Researcher: What surface does this nanobody cover on its target, a carrier domain-containing protein from Xenorhabdus?

The target sequence is: MNKYISVVCEELSAILFIEKNGIDEKSSLINELGADSLDVIDLSFNLSKKLKITMPTKSVFAHANDILPESCLARLLDGDILTHEGKGLLIHSCYRYTEEQLNAINTLGDVFGETNVHNWASLCQAVCESNGKSADEVIIGEIEKYCSGILAKS

The starting nanobody is: QVQLVESGGGSVQAGGSLRLSCAASGSTSSVKTYGWFRQAPGKEREGVAALMVAFLVMYYADSVKGRFTVSLDNAKNTVYLQMNSLKPEDTALYYCAAAVRYSRDFLAPENYDYWGQGTQVTVSA

Here is the predicted structure of the unmutated complex.
Amino acid sequence: MNKYISVVCEELSAILFIEKNGIDEKSSLINELGADSLDVIDLSFNLSKKLKITMPTKSVFAHANDILPESCLARLLDGDILTHEGKGLLIHSCYRYTEEQLNAINTLGDVFGETNVHNWASLCQAVCESNGKSADEVIIGEIEKYCSGILAKS
Amino acid sequence: QVQLVESGGGSVQAGGSLRLSCAASGSTSSVKTYGWFRQAPGKEREGVAALMVAFLVMYYADSVKGRFTVSLDNAKNTVYLQMNSLKPEDTALYYCAAAVRYSRDFLAPENYDYWGQGTQVTVSA
Repeated sequence: MNKYISVVCEELSAILFIEKNGIDEKSSLINELGADSLDVIDLSFNLSKKLKITMPTKSVFAHANDILPESCLARLLDGDILTHEGKGLLIHSCYRYTEEQLNAINTLGDVFGETNVHNWASLCQAVCESNGKSADEVIIGEIEKYCSGILAKS
Repeated sequence: QVQLVESGGGSVQAGGSLRLSCAASGSTSSVKTYGWFRQAPGKEREGVAALMVAFLVMYYADSVKGRFTVSLDNAKNTVYLQMNSLKPEDTALYYCAAAVRYSRDFLAPENYDYWGQGTQVTVSA
């Protein structure tokens, strides 16, 4: 078991009062484990302390909404519905969403509901390996890189 | 303290569109969720749409899903409600609300801390 998967499972077990062996890397926090938004905030805080990193203050699409011009954002989102290019941002993010996960993800609400242990562990690993960047800095950089790529193809 | 001022209400015929705005001021960085609520005469205030700021997650009442869209311009601290395909049943006083705490029910009025004065929407047959 990857170090980051193990740490995320330990913190979830403590926060949700469930046995660690009932949690695996594909377990979605909200939809499968029954976490709410307060539990996600607690997880983020506990991981920050345990791993000595700065965790994200905003989701990928919350960052995108704040930093991208409307023309670029419109290529990723139609209201709360992810376009094909919006799903591409998730795959290329440090959360490392998989094609299998995307089968169940069509809206921003689905992203929140289907984000799993693997996604959180992948984020933590990326931030730990980033030479002192905060999670927000890592995420913002990935959004900018991805959007430069799709604008070059238009 | 968060102040909320709605605008954009008015009268429209069935099938038409309106866009409501809610300008937020004060301690807006503390806001976790913005909500739109409505109250028709003789009825209880009901949740219409909500948006979680940090996650950009949007919730809608079943009666408006597919017709209404909530959005946020965080730089302007302004929340919008785009209302399309309006029906006479949408006639109500529309309120913007802000919550500085997280909750599980985003369409429940009791979970919101600050409220605007409302803007009237009237949809004629």

Modeller: It covers a patch of helices and adjoining loops, where hydrophobic residues such as L38, I41, F61, L108 and F112 lie among polar ones such as D36, S59, N65 and D80. The binder's CDR2 loop supplies most of the contacts, with help from CDR3 and the framework. All the structures and outcomes here are computed predictions about the interface, not measurements. Numbering runs sequentially along each chain, without an antibody scheme.

Researcher: Take each variant against the best design so far, the reference. Is the binder change M52Q beneficial, detrimental or neutral?

Modeller: Neutral, by prediction. In CDR2, M52 rests against target S37, and glutamine hydrogen-bonds to that same serine. Trading a packing contact for a polar one seems to be an even exchange, so methionine stays.

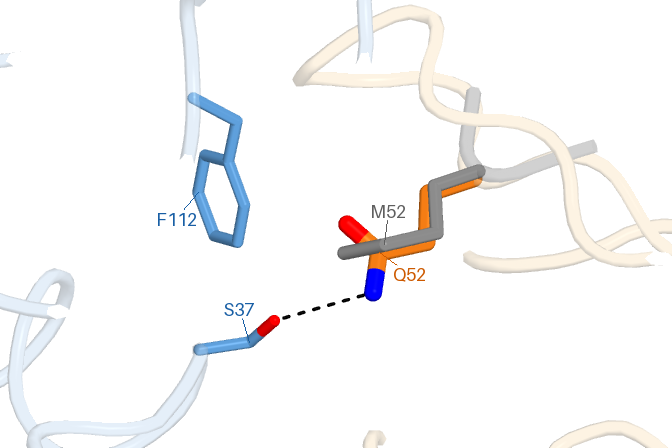
M52Q with target S37 and F112, showing the old side chain in gray, the new one in orange and target residues in blue. The close-ups each come from a single predicted structure, whose polar contacts are dashed; the description keeps to bonds found in a majority of the models.

Researcher: Does L56V weaken binding?

Modeller: Yes, predicted binding falls sharply. This CDR2 leucine nestles among target F61, A62, N65 and L108, and with valine the binder cannot be placed reliably. Valine is shorter and branches next to the backbone, so it probably cannot fill the same space.

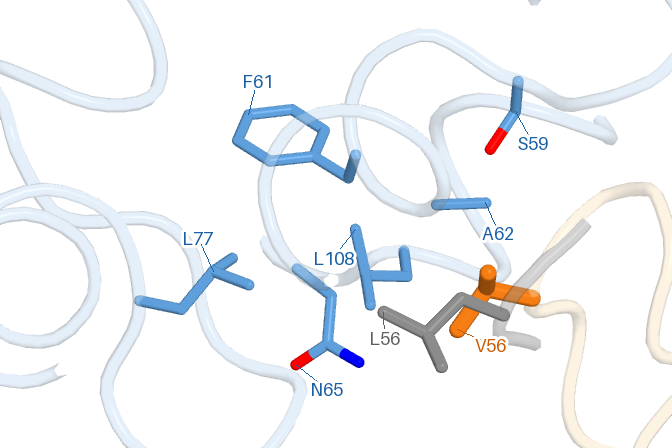
L56V with target F61, A62, N65 and L108.

Researcher: Is binding preserved in the V57T variant?

Modeller: Preserved and improved in the prediction, making this the new reference. Both side chains lie against target F112 from CDR2. Threonine keeps valine's branched shape while replacing a methyl with a hydroxyl, though the unchanged contact doesn't explain the gain.

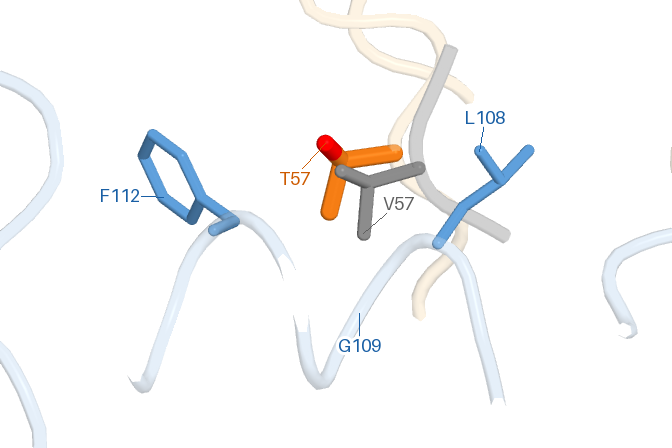
V57T with target L108, G109 and F112.

Researcher: How would you label A54E: helpful, harmful or neutral?

Modeller: Very harmful, as modelled. The backbone of A54, in CDR2, hydrogen-bonds to the backbone of target S59. With glutamate, no dependable complex emerges. A long, charged side chain may be hard to accommodate in the loop as it stands.

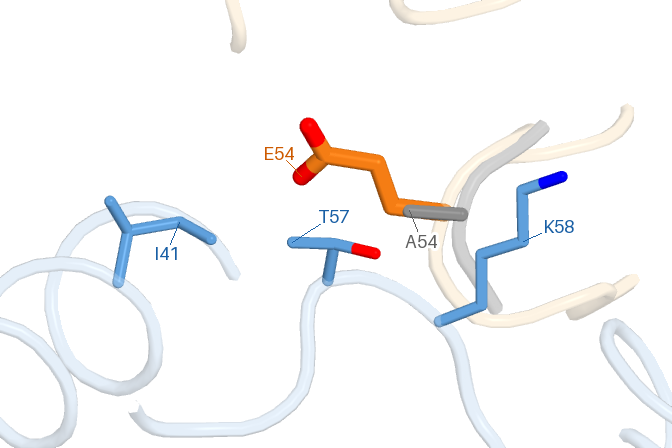
A54E with target I41, T57 and K58.

Researcher: Does A54E+M58P weaken binding?

Modeller: No, it is predicted to strengthen it greatly, and both changes enter the reference. E54 keeps the backbone bond to target S59 and also touches target T57. P58, also in CDR2, lies against target D80 and L108, as methionine does. Elsewhere, binder M52 gains contact with target F112, while framework Y60 meets target D80 and hydrogen-bonds to it.

Since A54E alone does badly, proline evidently changes how the glutamate is tolerated, perhaps by restricting the loop's shape. No variant shows what M58P does alone.

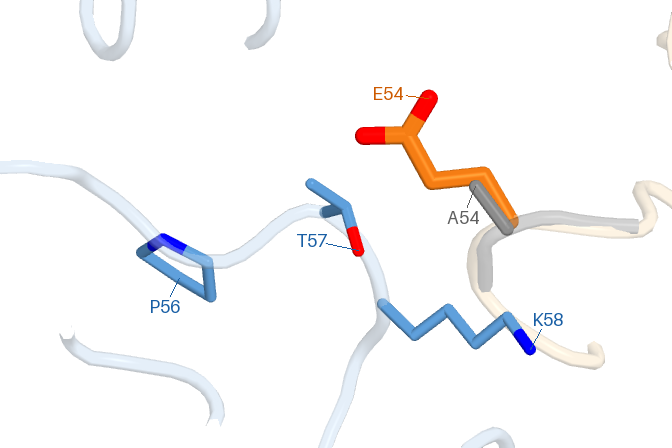
A54E, in the paired variant, with target P56, T57 and K58.

Researcher: Does binding hold up with R104K?

Modeller: No, it is expected to be much reduced. R104 in CDR3 forms a salt bridge with target D36, and the lysine variant has no trustworthy placement. Lysine keeps the charge but lacks arginine's broad, flat hydrogen-bonding group, which may matter in this particular reference.

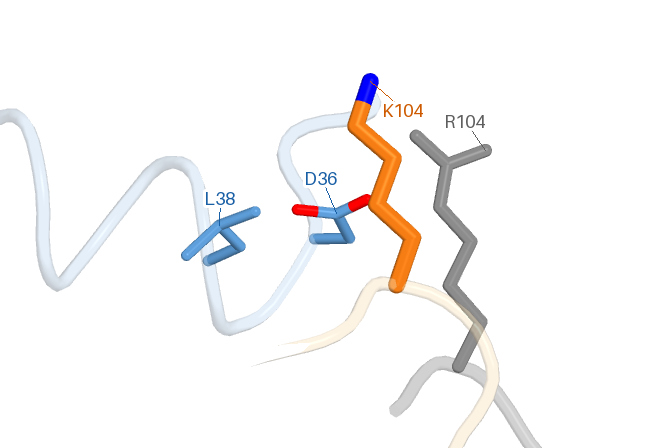
R104K with target D36 and L38.

Researcher: Is R104Y beneficial, detrimental or neutral?

Modeller: Strongly detrimental in the prediction. Tyrosine has no positive charge to pair with target D36, and the bound arrangement becomes uncertain. Losing the salt bridge is a likely cause, and arginine stays.

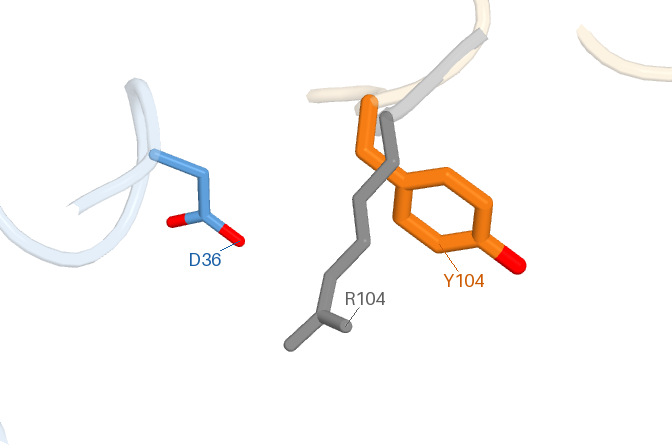
R104Y laid onto the earlier design's pose, with target D36.

Researcher: Does L56F weaken binding?

Modeller: No, modelled binding looks unaffected. Phenylalanine reaches the same target residues as leucine: F61, A62, N65 and L108. This spot appears to accept a larger hydrophobic group without rewarding it, so the reference keeps leucine.

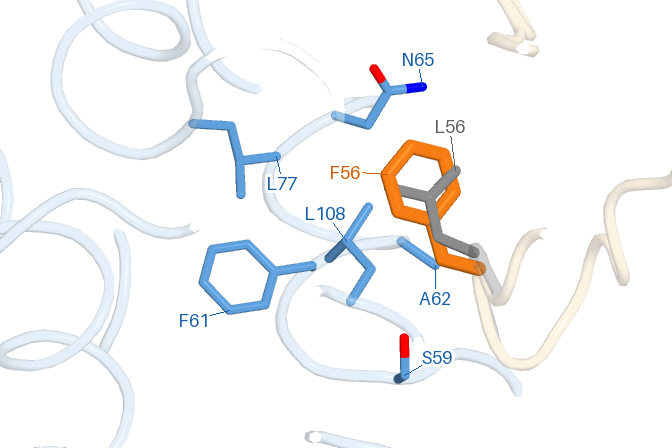
L56F with target F61, A62, N65 and L108.

Researcher: Is binding preserved with E54S?

Modeller: Preserved and improved, by prediction, and serine is carried forward. It gives up glutamate's contact with target T57 but retains the backbone bond to target S59. That side-chain contact therefore looks dispensable, and a compact polar residue may sit more easily where the two backbones meet.

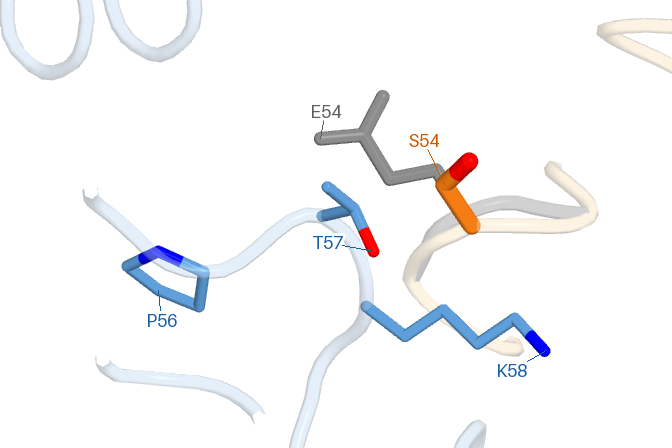
E54S with target P56, T57 and K58.

Researcher: Which label fits S54D?

Modeller: Beneficial, as computed, so aspartate joins the reference. The backbone bond to target S59 remains the only contact here, which leaves the gain unexplained. Attraction to nearby target K58 is conceivable, but no salt bridge appears.

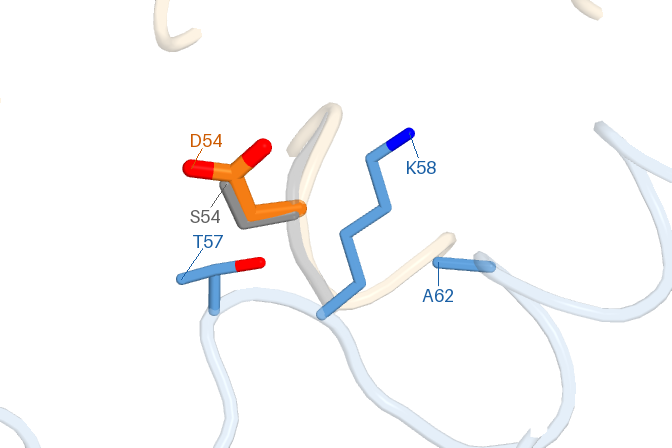
S54D with target T57, K58 and A62.

Researcher: On this reference, does R104K weaken binding?

Modeller: No, this time predicted binding is about the same. Lysine keeps the salt bridge to target D36, although it loses arginine's packing against that residue. The two lysine variants differ only at binder position 54, glutamate before and aspartate now, so tolerance in CDR3 seems to depend on what CDR2 provides. The reference retains arginine.

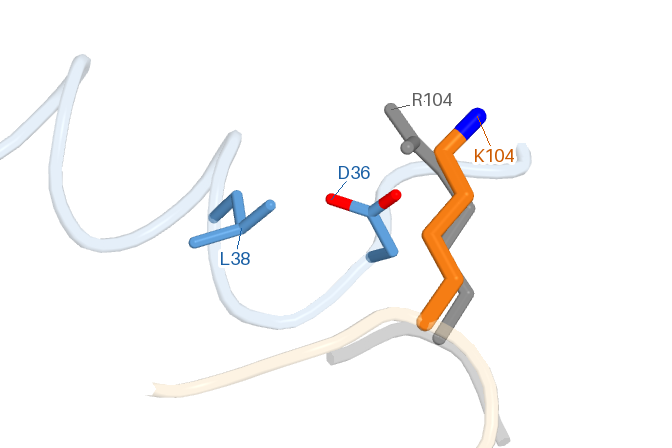
R104K with target D36 and L38.

Researcher: Is binding preserved in the D54N variant?

Modeller: Yes, essentially preserved in the prediction, and aspartate stays. Asparagine is similar in size and makes the same backbone bond to target S59. Because it is uncharged, this suggests that compact shape and polarity matter more here than negative charge.

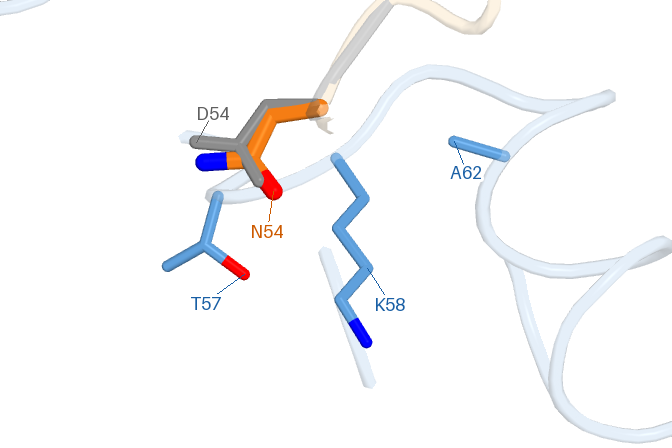
D54N with target T57, K58 and A62.

Researcher: Would you call D54Y beneficial, detrimental or neutral?

Modeller: Detrimental, with a large predicted loss. Where aspartate allows the backbone pairing with target S59, tyrosine leaves no convincing bound structure. Its bulky ring plausibly crowds a place where the chains must approach closely.

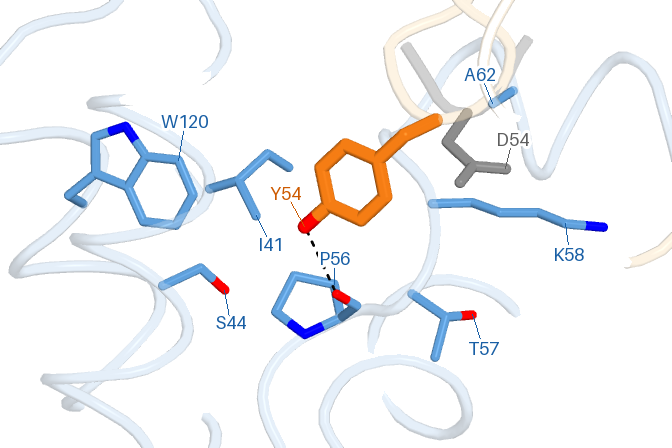
D54Y with target residues including I41, T57, K58 and W120.

Researcher: Does R104S weaken binding?

Modeller: Yes, severely, according to the prediction. Arginine both leans on target D36 and pairs with its charge, whereas the serine variant cannot be positioned with confidence. Serine is small and tyrosine large, yet both fare poorly here, which points to the missing positive charge.

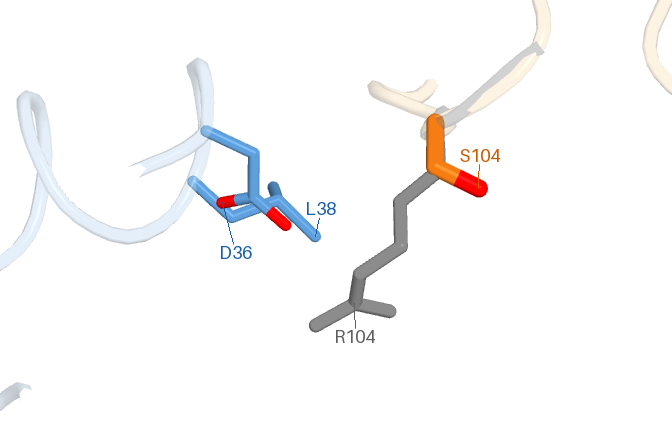
R104S laid onto the earlier design's pose, with target D36 and L38.

Researcher: Is binding preserved with T57E in the binder?

Modeller: No, computed binding is far weaker. Threonine sits against target F112, and with glutamate the binder finds no reliable fit. A longer side chain carrying a negative charge is probably costly beside that aromatic ring, where it could lose water without gaining a partner.

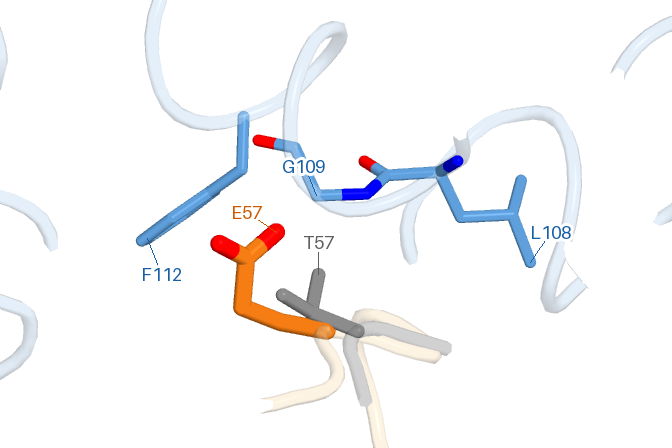
Binder T57E with target L108, G109 and F112.

Researcher: What label goes with T57I+F106L?

Modeller: Strongly detrimental, as modelled. In the reference, binder T57 contacts target F112, while F106 in CDR3 only grazes target S37. The variant's placement is too uncertain to read contacts from. Isoleucine may be too bulky, or the phenylalanine may support CDR3's shape, but neither change can be blamed separately.

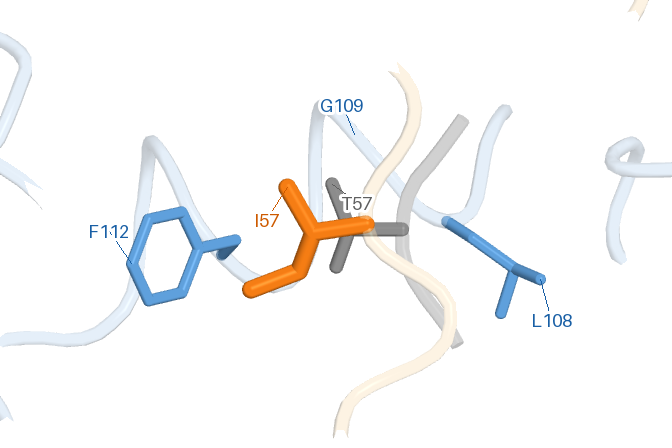
Binder T57I, in the paired variant, with target L108, G109 and F112.

Researcher: Does L56G weaken binding?

Modeller: Yes, the predicted loss is large. Glycine removes the side chain that meets target F61, A62, N65 and L108, and no credible complex remains. It may also loosen the loop. Taken with valine and phenylalanine, it suggests that this position needs a hydrophobic group with at least leucine's reach.

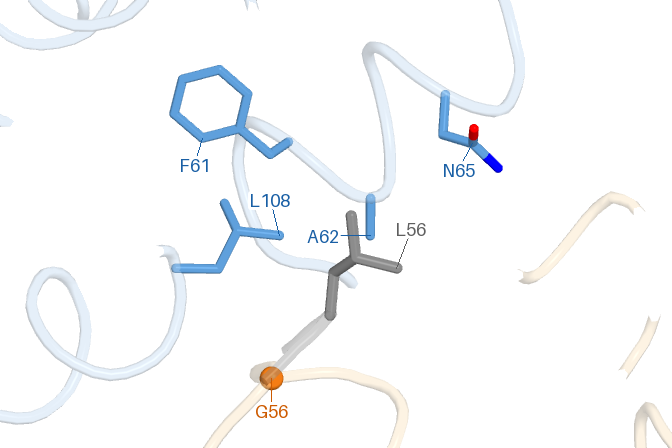
L56G with target F61, A62, N65 and L108.

Researcher: Which design comes out best overall?

Modeller: The one carrying A54D+V57T+M58P relative to the start. It is predicted to bind far better than the starting nanobody, and its interface is modelled with confidence.

Its sequence is: QVQLVESGGGSVQAGGSLRLSCAASGSTSSVKTYGWFRQAPGKEREGVAALMVDFLTPYYADSVKGRFTVSLDNAKNTVYLQMNSLKPEDTALYYCAAAVRYSRDFLAPENYDYWGQGTQVTVSA

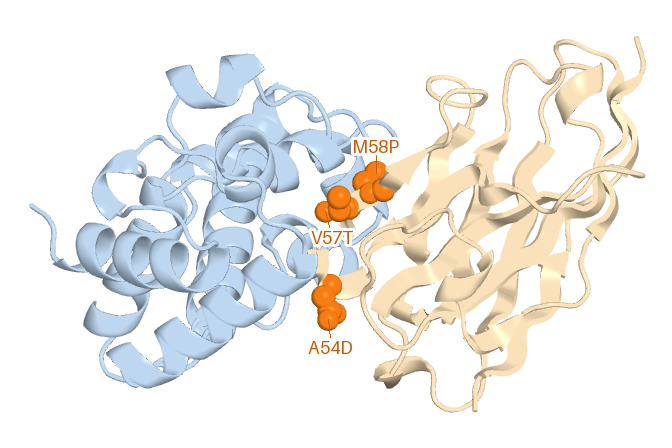
The whole final complex, with the target in pale blue, the binder in pale orange and the side chains that differ from the start as orange spheres.

Researcher: So what does this target want from a binder?

Modeller: The predictions favor a CDR2 that bonds through its backbone to target S59 while covering the hydrophobic surface nearby. Binder position 54 does best with a compact polar residue, aspartate or asparagine. Position 56 wants leucine or phenylalanine against target F61 and L108, and position 57 prefers threonine beside target F112. Proline is favored at 58, though its evidence comes from a paired change. In CDR3, position 104 wants a positive charge for target D36, with arginine more dependable than lysine.

Other contacts complete the modelled interface, although no variant tests them directly. Binder F55 lies against target V40 and F112, and binder Y102 against target L38 and I41. Framework Y60, L72 and N74 hydrogen-bond to target D80, N65 and D66, respectively.

In the binder, the predictions argue against shrinking residue 56, removing the charge at 104, putting glutamate at 57 or combining T57I with F106L. At 54, they disfavor tyrosine, and accept glutamate only alongside P58.